# Shaping a minibinder for a Blattabacterium OmpH family protein

Target, an OmpH family outer membrane protein from Blattabacterium: MKKNTILYCLLFFLFFGIFGKGRSLHSKECNQKIVCLNSLILVEKMPEFYKAQKELDKLSKNHENTLEKLAKEFHKKAEKFQKNKNPILKKELEILQARAHAYQKNAADDLAKKQNNLLNPIYKKIENAINRVMDKDQTIIRVDDCSPGKGVLVNKGIDITEEVKKELGI

Starting minibinder, 71 residues: MNLYNFRLYLLFLLFTIEYIIIMIIDELDKRSGGKKGKKGDDEVKEMIKSFRSFLDDAMDQYERMQKQLHL

Backbone model:
Amino acid sequence: MKKNTILYCLLFFLFFGIFGKGRSLHSKECNQKIVCLNSLILVEKMPEFYKAQKELDKLSKNHENTLEKLAKEFHKKAEKFQKNKNPILKKELEILQARAHAYQKNAADDLAKKQNNLLNPIYKKIENAINRVMDKDQTIIRVDDCSPGKGVLVNKGIDITEEVKKELGI
Amino acid sequence: MNLYNFRLYLLFLLFTIEYIIIMIIDELDKRSGGKKGKKGDDEVKEMIKSFRSFLDDAMDQYERMQKQLHL
Repeated sequence: MKKNTILYCLLFFLFFGIFGKGRSLHSKECNQKIVCLNSLILVEKMPEFYKAQKELDKLSKNHENTLEKLAKEFHKKAEKFQKNKNPILKKELEILQARAHAYQKNAADDLAKKQNNLLNPIYKKIENAINRVMDKDQTIIRVDDCSPGKGVLVNKGIDITEEVKKELGI
Repeated sequence: MNLYNFRLYLLFLLFTIEYIIIMIIDELDKRSGGKKGKKGDDEVKEMIKSFRSFLDDAMDQYERMQKQLHL
């Protein structure tokens, strides 16, 4: 009785081992893949990105210099006001503060607009290059950004960064 | 946070704090009847000094971080 039960269990294990799931099952779904792109390597090699950063640095410094000039004017008038509490000087301090507030707001908007105008075409160029790589290899269904800090801790997947670089001509 | 806007924000914050402190000192002087309230004024001036030093250190730290990132 027990010998026959053990034999049947062994036969079932051998049967499942031999006739288990078809490991060689082949379907069109098995040809799809998710690949990886390092966006930092791409932008680092694009000369228009470097030029955009230089333009933004220059615009930022120009705005900072203007706001510093307003701060120096305010400081001088504030020293005079503390020596002589003149109502005219107090009004001038209020006007300078309002000018600095309006300027900071306008400068922040100007920098944000300039950044978008300079960087959006670059992002579009990268997106178009990625699309061309995906058009050449229809098995790619998704491209993830695997640059450092994007939440990919271990990457053993296919990396298409070099293919995208070729499409960009870099 | 946009690093370019952060620098502008810190500069404006420094401006705004100096303005507020000066208006507080003016109000305190009016409440003292125009007499030098030396104890109160000295305490406010020391607060202004400390706060200005803190903002200068924050600005320096931010500028060093910006140079390292180059981004």

The site is mostly helical, spanning target Q53 to Q82 and K90 to Q115, with target K85 in a loop between. Structures and outcomes alike come from computation, not experiment.

Each mutant is compared with the parent, the best design so far. Residues belong to the binder unless marked as the target's.

## 1. Y9→R and E18→K

Both positions lie in helix 1 of the starting design, which has no reliable placement on the target. Do these mutations leave binding unchanged?

Prediction: No, binding goes down, and the starting design stays. The mutant cannot be placed reliably either, so no contacts explain the decline.

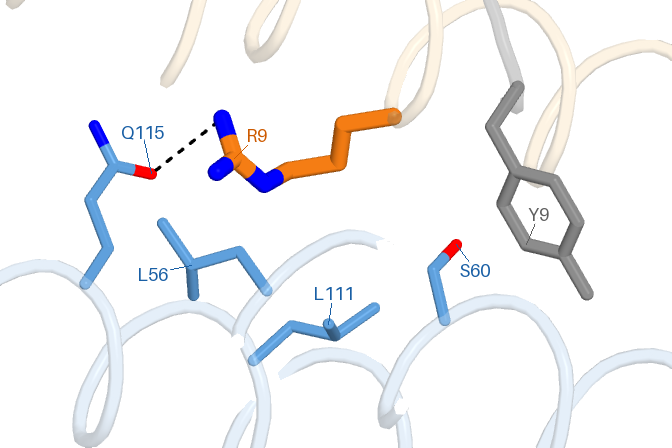
Y9→R near target L56, S60, L111 and Q115, with the parent overlaid on the mutant's pose (old side chain gray, new orange, target residues blue). Dashes in these pictures mark polar contacts in a single prediction; only those that persist from model to model count as bonds in the text.

## 2. F15→V and D29→E

Neither of these helix 1 residues has assignable contacts in the parent. Is the mutant expected to bind more strongly?

Prediction: Yes, it appears to, and it becomes the parent. A defined pose emerges, with V15 against target A71, F74, Q97 and A100, and E29 in a salt bridge with target K85. Valine may fit where phenylalanine is too bulky, though the mutations are not tested separately.

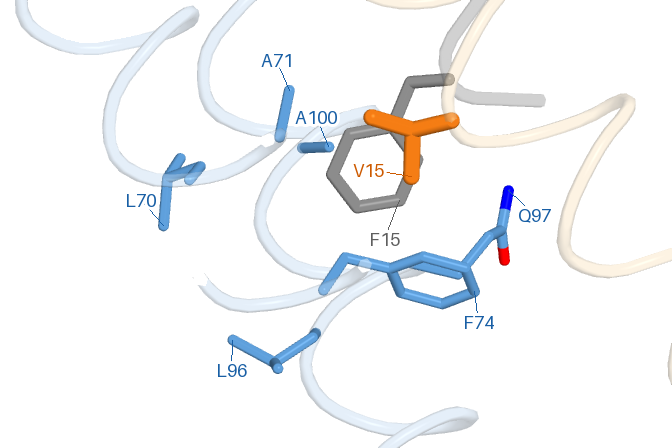
F15→V among target A71, F74, Q97 and A100.

## 3. Y4→F, D26→H and L71→K

Loop residue Y4 rests on target L56, D57 and S60, hydrogen bonding to that aspartate. In helix 1, D26 meets target F81 and pairs with target K90, while terminal L71 grazes target Q53. Would these mutations tighten or loosen the grip?

Prediction: Loosen it greatly, so the parent stays. No credible pose remains, and the damage cannot be traced to one mutation.

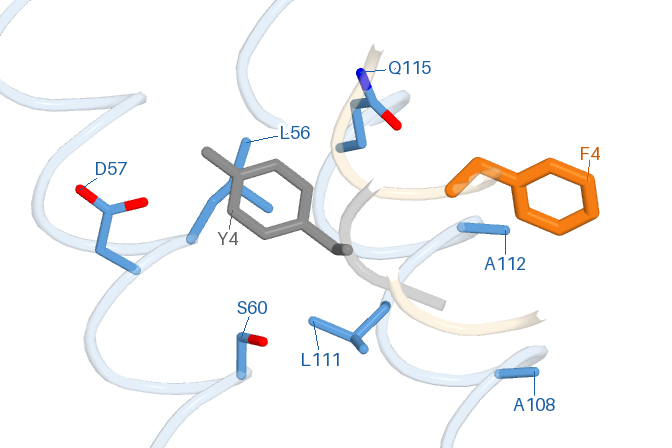
Y4→F overlaid on the parent's pose, near target L56, D57, S60 and Q115.

## 4. F12→D, I25→R and L69→A

In helix 1, F12 lies against target A100, H101 and Q104, and I25 brushes target Q82. L69, in helix 2, has no lasting contact. Is this mutant an improvement for binding?

Prediction: Yes, and all three mutations carry forward. D12 hydrogen bonds to target H101 and still meets target Q104, while R25 and A69 lack stable partners. Y4 trades its bond to target D57 for a backbone bond to target S60, and L11 leaves target E64. Aspartate plausibly suits its polar neighbors, although its contribution is not isolated.

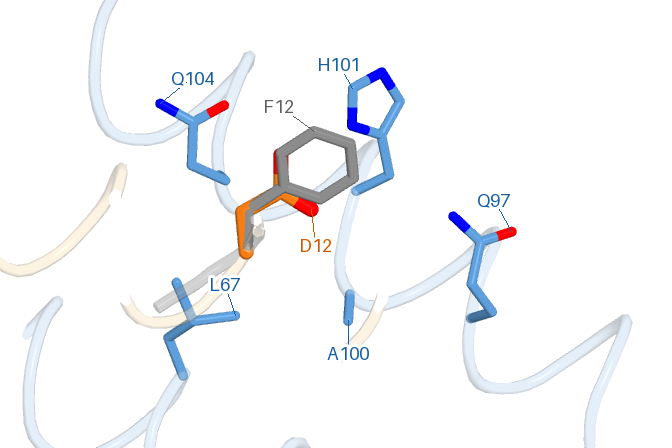
F12→D beside target A100, H101 and Q104.

## 5. L11→F and K30→W

Along helix 1, L11 sits against target L67 and E68, and K30 lies near the like charge of target K90. Is binding preserved, improved or reduced?

Prediction: Reduced, so neither is kept. F11 retains leucine's partners and W30 finds none. N5 loses target A108, and R7 its salt bridge to target E68. The bulky ring at position 11 may disturb the fit, outweighing any relief of repulsion.

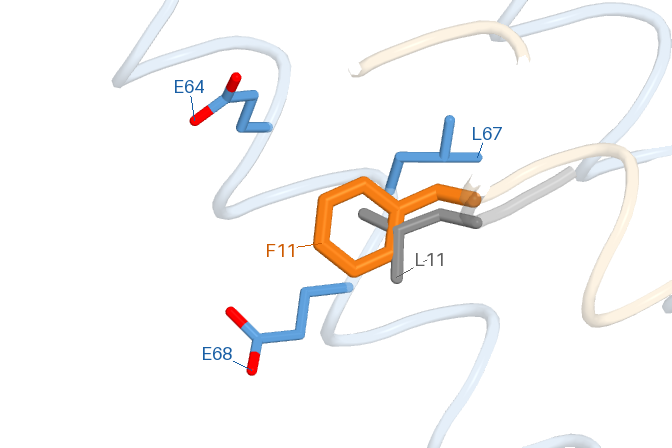
L11→F beside target E64, L67 and E68.

## 6. M1→A and E29→V

Terminal M1 makes no persistent contact, while E29 pairs with target K85. How does this mutant bind compared with the parent?

Prediction: About equally, and the parent stays. A1 grazes target Q115, V29 has no partner, and R7 loses target E68. The salt bridge to target K85 seems dispensable, perhaps because water competes for these charges.

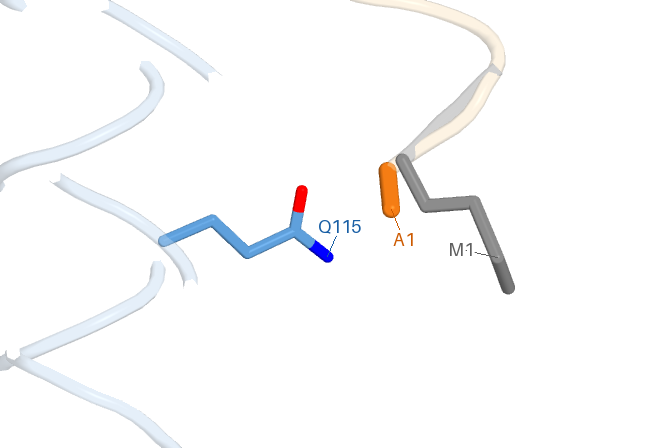
M1→A near target Q115.

## 7. L3→K and Q66→K

Neither L3, in the opening loop, nor Q66, in helix 2, holds the target steadily. Do these mutations leave binding unchanged?

Prediction: No, binding goes up, and both are kept. Neither lysine makes a stable contact here, and R7 loses its bridge to target E68, so the contacts do not explain the gain.

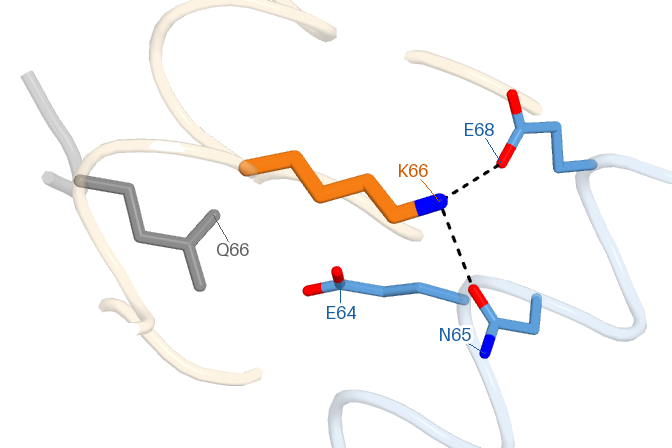
Q66→K near target E64, N65 and E68, with the parent overlaid on the mutant's pose.

## 8. K49→A and L71→Q

K49 in helix 2 and L71 at the chain's end both lack lasting target contacts. Is the mutant expected to bind more strongly?

Prediction: No, it appears comparable, and the parent stays. The replacements also remain unengaged, consistent with positions that contribute little to the interface.

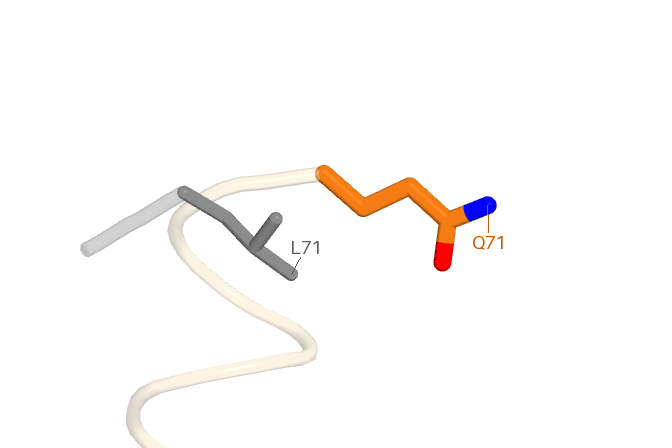
L71→Q with the parent overlaid on the mutant's pose and no target residue near enough to draw.

## 9. R25→K and D26→A

R25 sits near the positive target K85. D26 touches target F81 and forms a salt bridge with target K90. Would these mutations tighten or loosen the grip?

Prediction: Likely neither, and they are not kept. K25 brushes target Q82, and A26 rests on target F81 and K85. I22 gains target Q82, M23 gains target F81, and K30 is no longer near target K90. Added packing and reduced repulsion may offset the lost bridge.

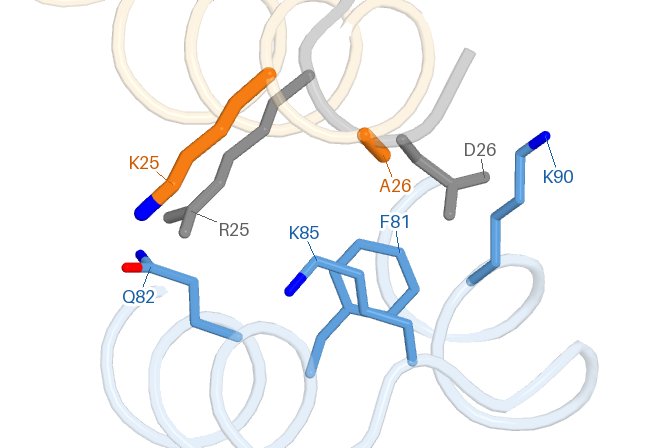
D26→A and R25→K near target F81, Q82, K85 and K90.

## 10. L11→D, V15→L and R52→K

L11 contacts target L67 and E68, and V15 nestles against target A71, F74 and Q97. R52, in helix 2, skims target H75. Does this mutant improve on the parent's binding?

Prediction: No, it is a large step backward and is dropped. No dependable pose survives. Aspartate may be repelled by target E68, and leucine may crowd position 15, but their effects cannot be separated.

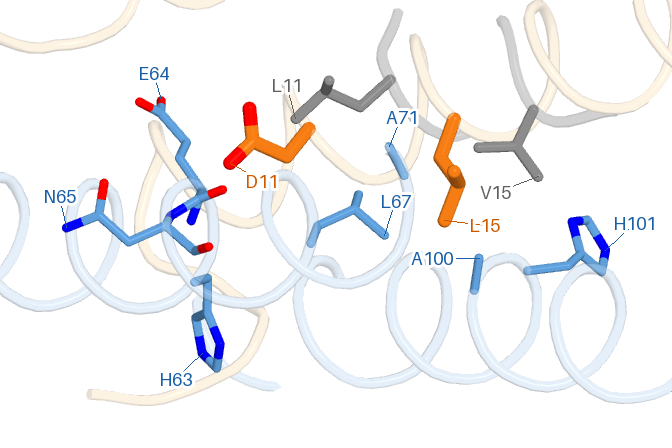
V15→L and L11→D overlaid on the parent's pose, near target E64, L67, A71 and A100.

## 11. L8→A, Y9→R and R25→K

In helix 1, L8 fits against target H63, E64, L67 and A107, Y9 grazes target Q104, and R25 neighbors target K85. Is binding preserved, improved or reduced?

Prediction: Reduced, so the parent stays. A8 only skims target E64, L67 and Q104. R9 and K25 keep their predecessors' neighbors, and R7 regains target E68. Lost nonpolar packing at position 8 is a likely contributor.

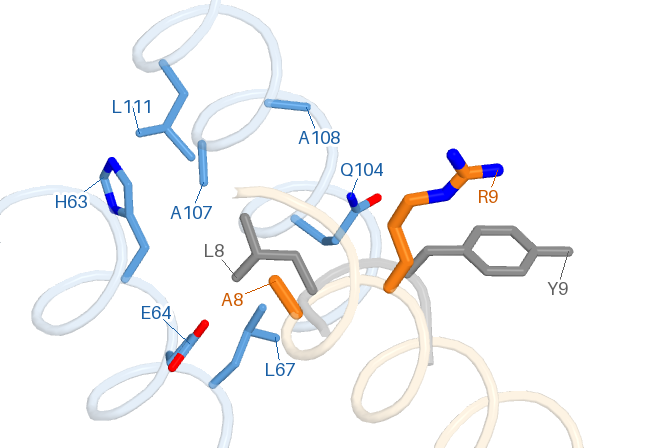
L8→A and Y9→R near target H63, E64, L67, Q104 and A107.

## 12. L11→M, I22→L and Y62→W

L11 meets target L67 and E68, and I22, farther along helix 1, meets target A78 and F81. Y62, in helix 2, has no stable partner. How does this mutant bind compared with the parent?

Prediction: More weakly, and it is set aside. M11 adds target E64, L22 exchanges target F81 for target Q82, and W62 stays unengaged. M23 picks up target F81. Side-chain shape may matter here, since the replacements remain hydrophobic.

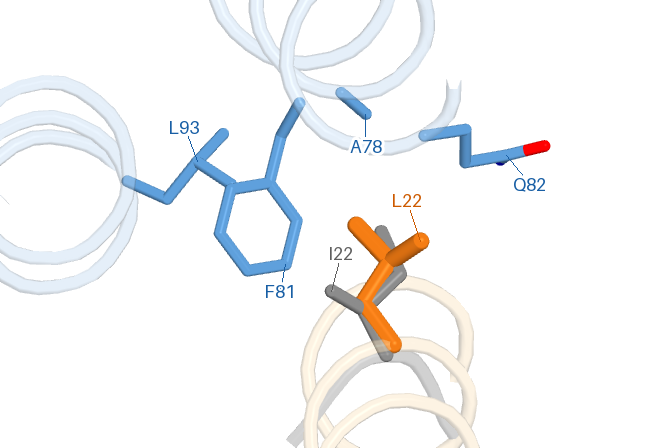
I22→L among target A78, F81, Q82 and L93.

## 13. N5→V and F54→L

N5, early in helix 1, touches target A108. F54, in helix 2, makes no sustained target contact. Do these mutations leave binding unchanged?

Prediction: No, binding goes up, and this becomes the parent. V5 reaches target A108 and L111, while L54 remains unengaged. E18 gains packing with target H75, I22 reaches target L93, and Y62 hydrogen bonds to target E64. Valine plausibly suits its nonpolar patch, though L54 could help by adjusting how the binder's helices sit.

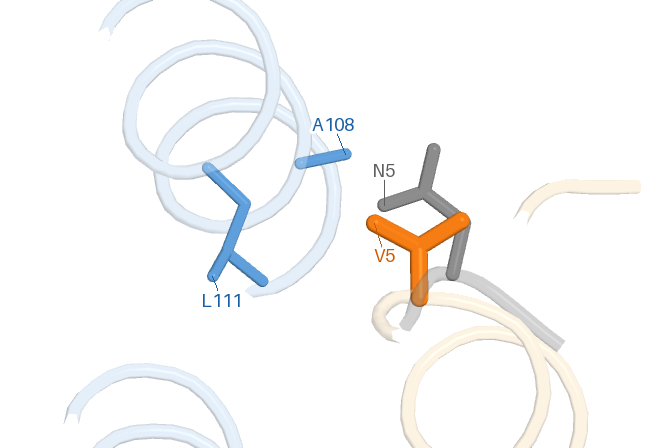
N5→V beside target A108 and L111.

## 14. K3→L and Y62→S

K3 now brushes target Q53, and Y62 both leans on and hydrogen bonds to target E64. Is the mutant expected to bind more strongly?

Prediction: No, it appears weaker, and the parent stays. Neither replacement holds the target. Y4 loses packing with target S60, I22 loses target L93, and K66 loses a salt bridge it makes with target E68 in the parent. K36 approaches the like-charged target K85. Serine is probably too short to replace tyrosine, but losing K3 may also matter.

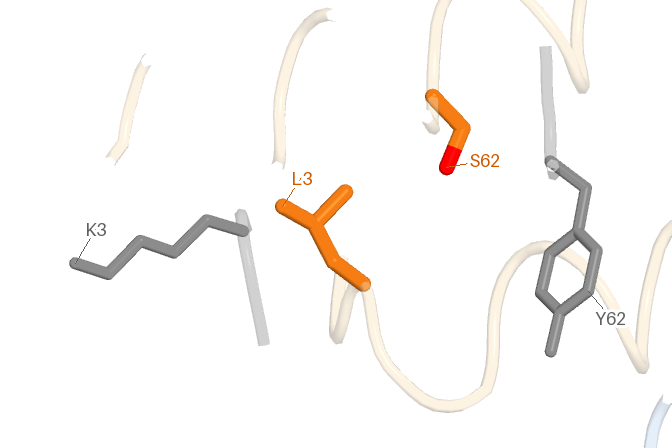
Y62→S and K3→L with the parent overlaid on the mutant's pose and no target residue near enough to draw.

## 15. Y4→F and L11→V

Y4 lies against target L56, D57, S60, L111 and Q115, and L11 against target L67 and E68. Would these mutations tighten or loosen the grip?

Prediction: Loosen it, so neither is kept. F4 retains the backbone bond to target S60 but loses target Q115, while V11 keeps leucine's partners. R7 switches its bridge from target E64 to target E68, V15 loses target A100, and E18 loses packing with target H75. The missing hydroxyl, the shorter valine or both may shift the helix.

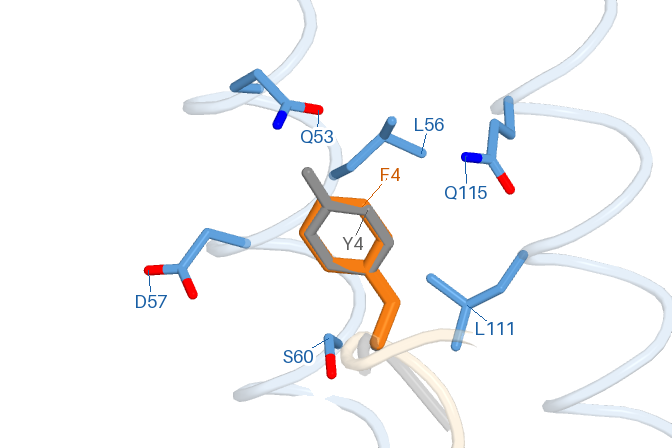
Y4→F among target L56, D57, S60, L111 and Q115.

## 16. E18→S and I22→N

E18 lies along target F74 and H75, hydrogen bonding to the histidine. I22 contacts target F74, A78, F81 and L93. Is this mutant an improvement for binding?

Prediction: No, it is a step backward and is dropped. S18 keeps only target F74, and N22 leaves the hydrophobic cluster to hydrogen bond with target Q82. V5 loses target L111. New contacts from L8, M23 and D26 apparently cannot make up for the lost packing.

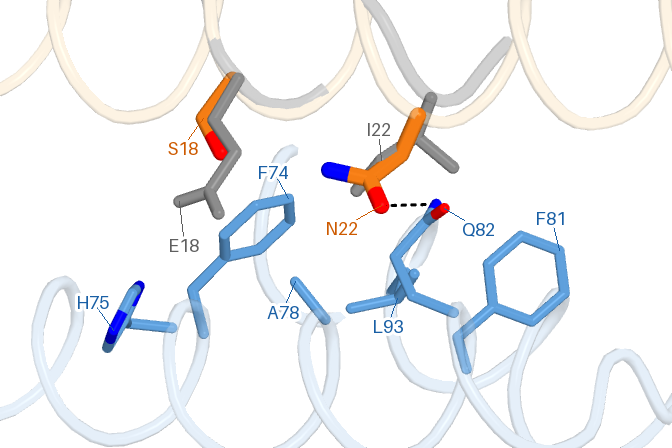
I22→N and E18→S near target F74, H75, A78, F81, Q82 and L93.

## 17. L8→D and I22→V

L8 rests against target H63, E64 and L67, and I22 against target F74, A78, F81 and L93. Is binding preserved, improved or reduced?

Prediction: Sharply reduced, and the parent stays. The mutant cannot be placed reliably. Burying a negative charge beside target E64 is probably costly, and trimming I22 may add to the loss.

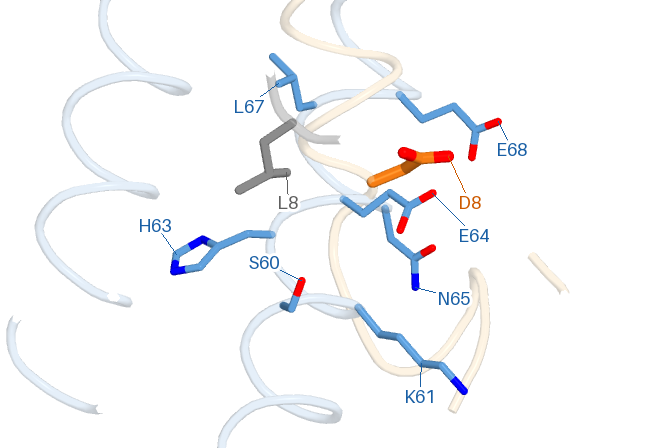
L8→D overlaid on the parent's pose, near target H63, E64, L67 and E68.

## The resulting design

Mutant 13 is the best overall, with a confidently modelled interface and far better predicted binding than the start. It carries L3→K, N5→V, F12→D, F15→V, I25→R, D29→E, F54→L, Q66→K and L69→A.

Final sequence: MNKYVFRLYLLDLLVTIEYIIIMIRDELEKRSGGKKGKKGDDEVKEMIKSFRSLLDDAMDQYERMKKQAHL

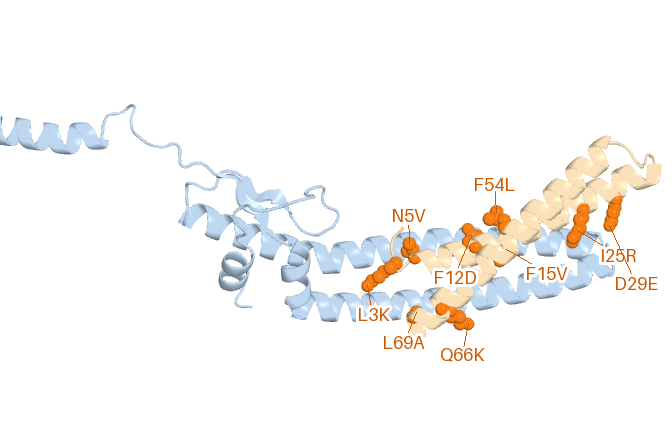
The final complex, with the target pale blue, the binder pale orange and side chains that differ from the start as orange spheres.

## What this target wants

The predictions favor a helix that presents a closely fitted aliphatic stripe: V5 at target A108 and L111, L8 and L11 around target L67, compact V15 at target A71 and F74, and I22 among target F74, A78, F81 and L93. Y4 extends this surface to target L56 and Q115, and the untested Y19 covers target F74 and L93.

Polar partners border the stripe in the model: D12 for target H101, E18 for target H75, R7 and Y62 for target E64, and K66 for target E68. Salt bridges to target K85 and K90 appear replaceable.

The predictions disfavor aspartate at positions 8 and 11, small or polar replacements for L8 and I22, and serine at 18 or 62. Even conservative swaps at 4, 11 and 22 accompany weaker predicted binding. Because every mutant combines mutations, these preferences remain inferences.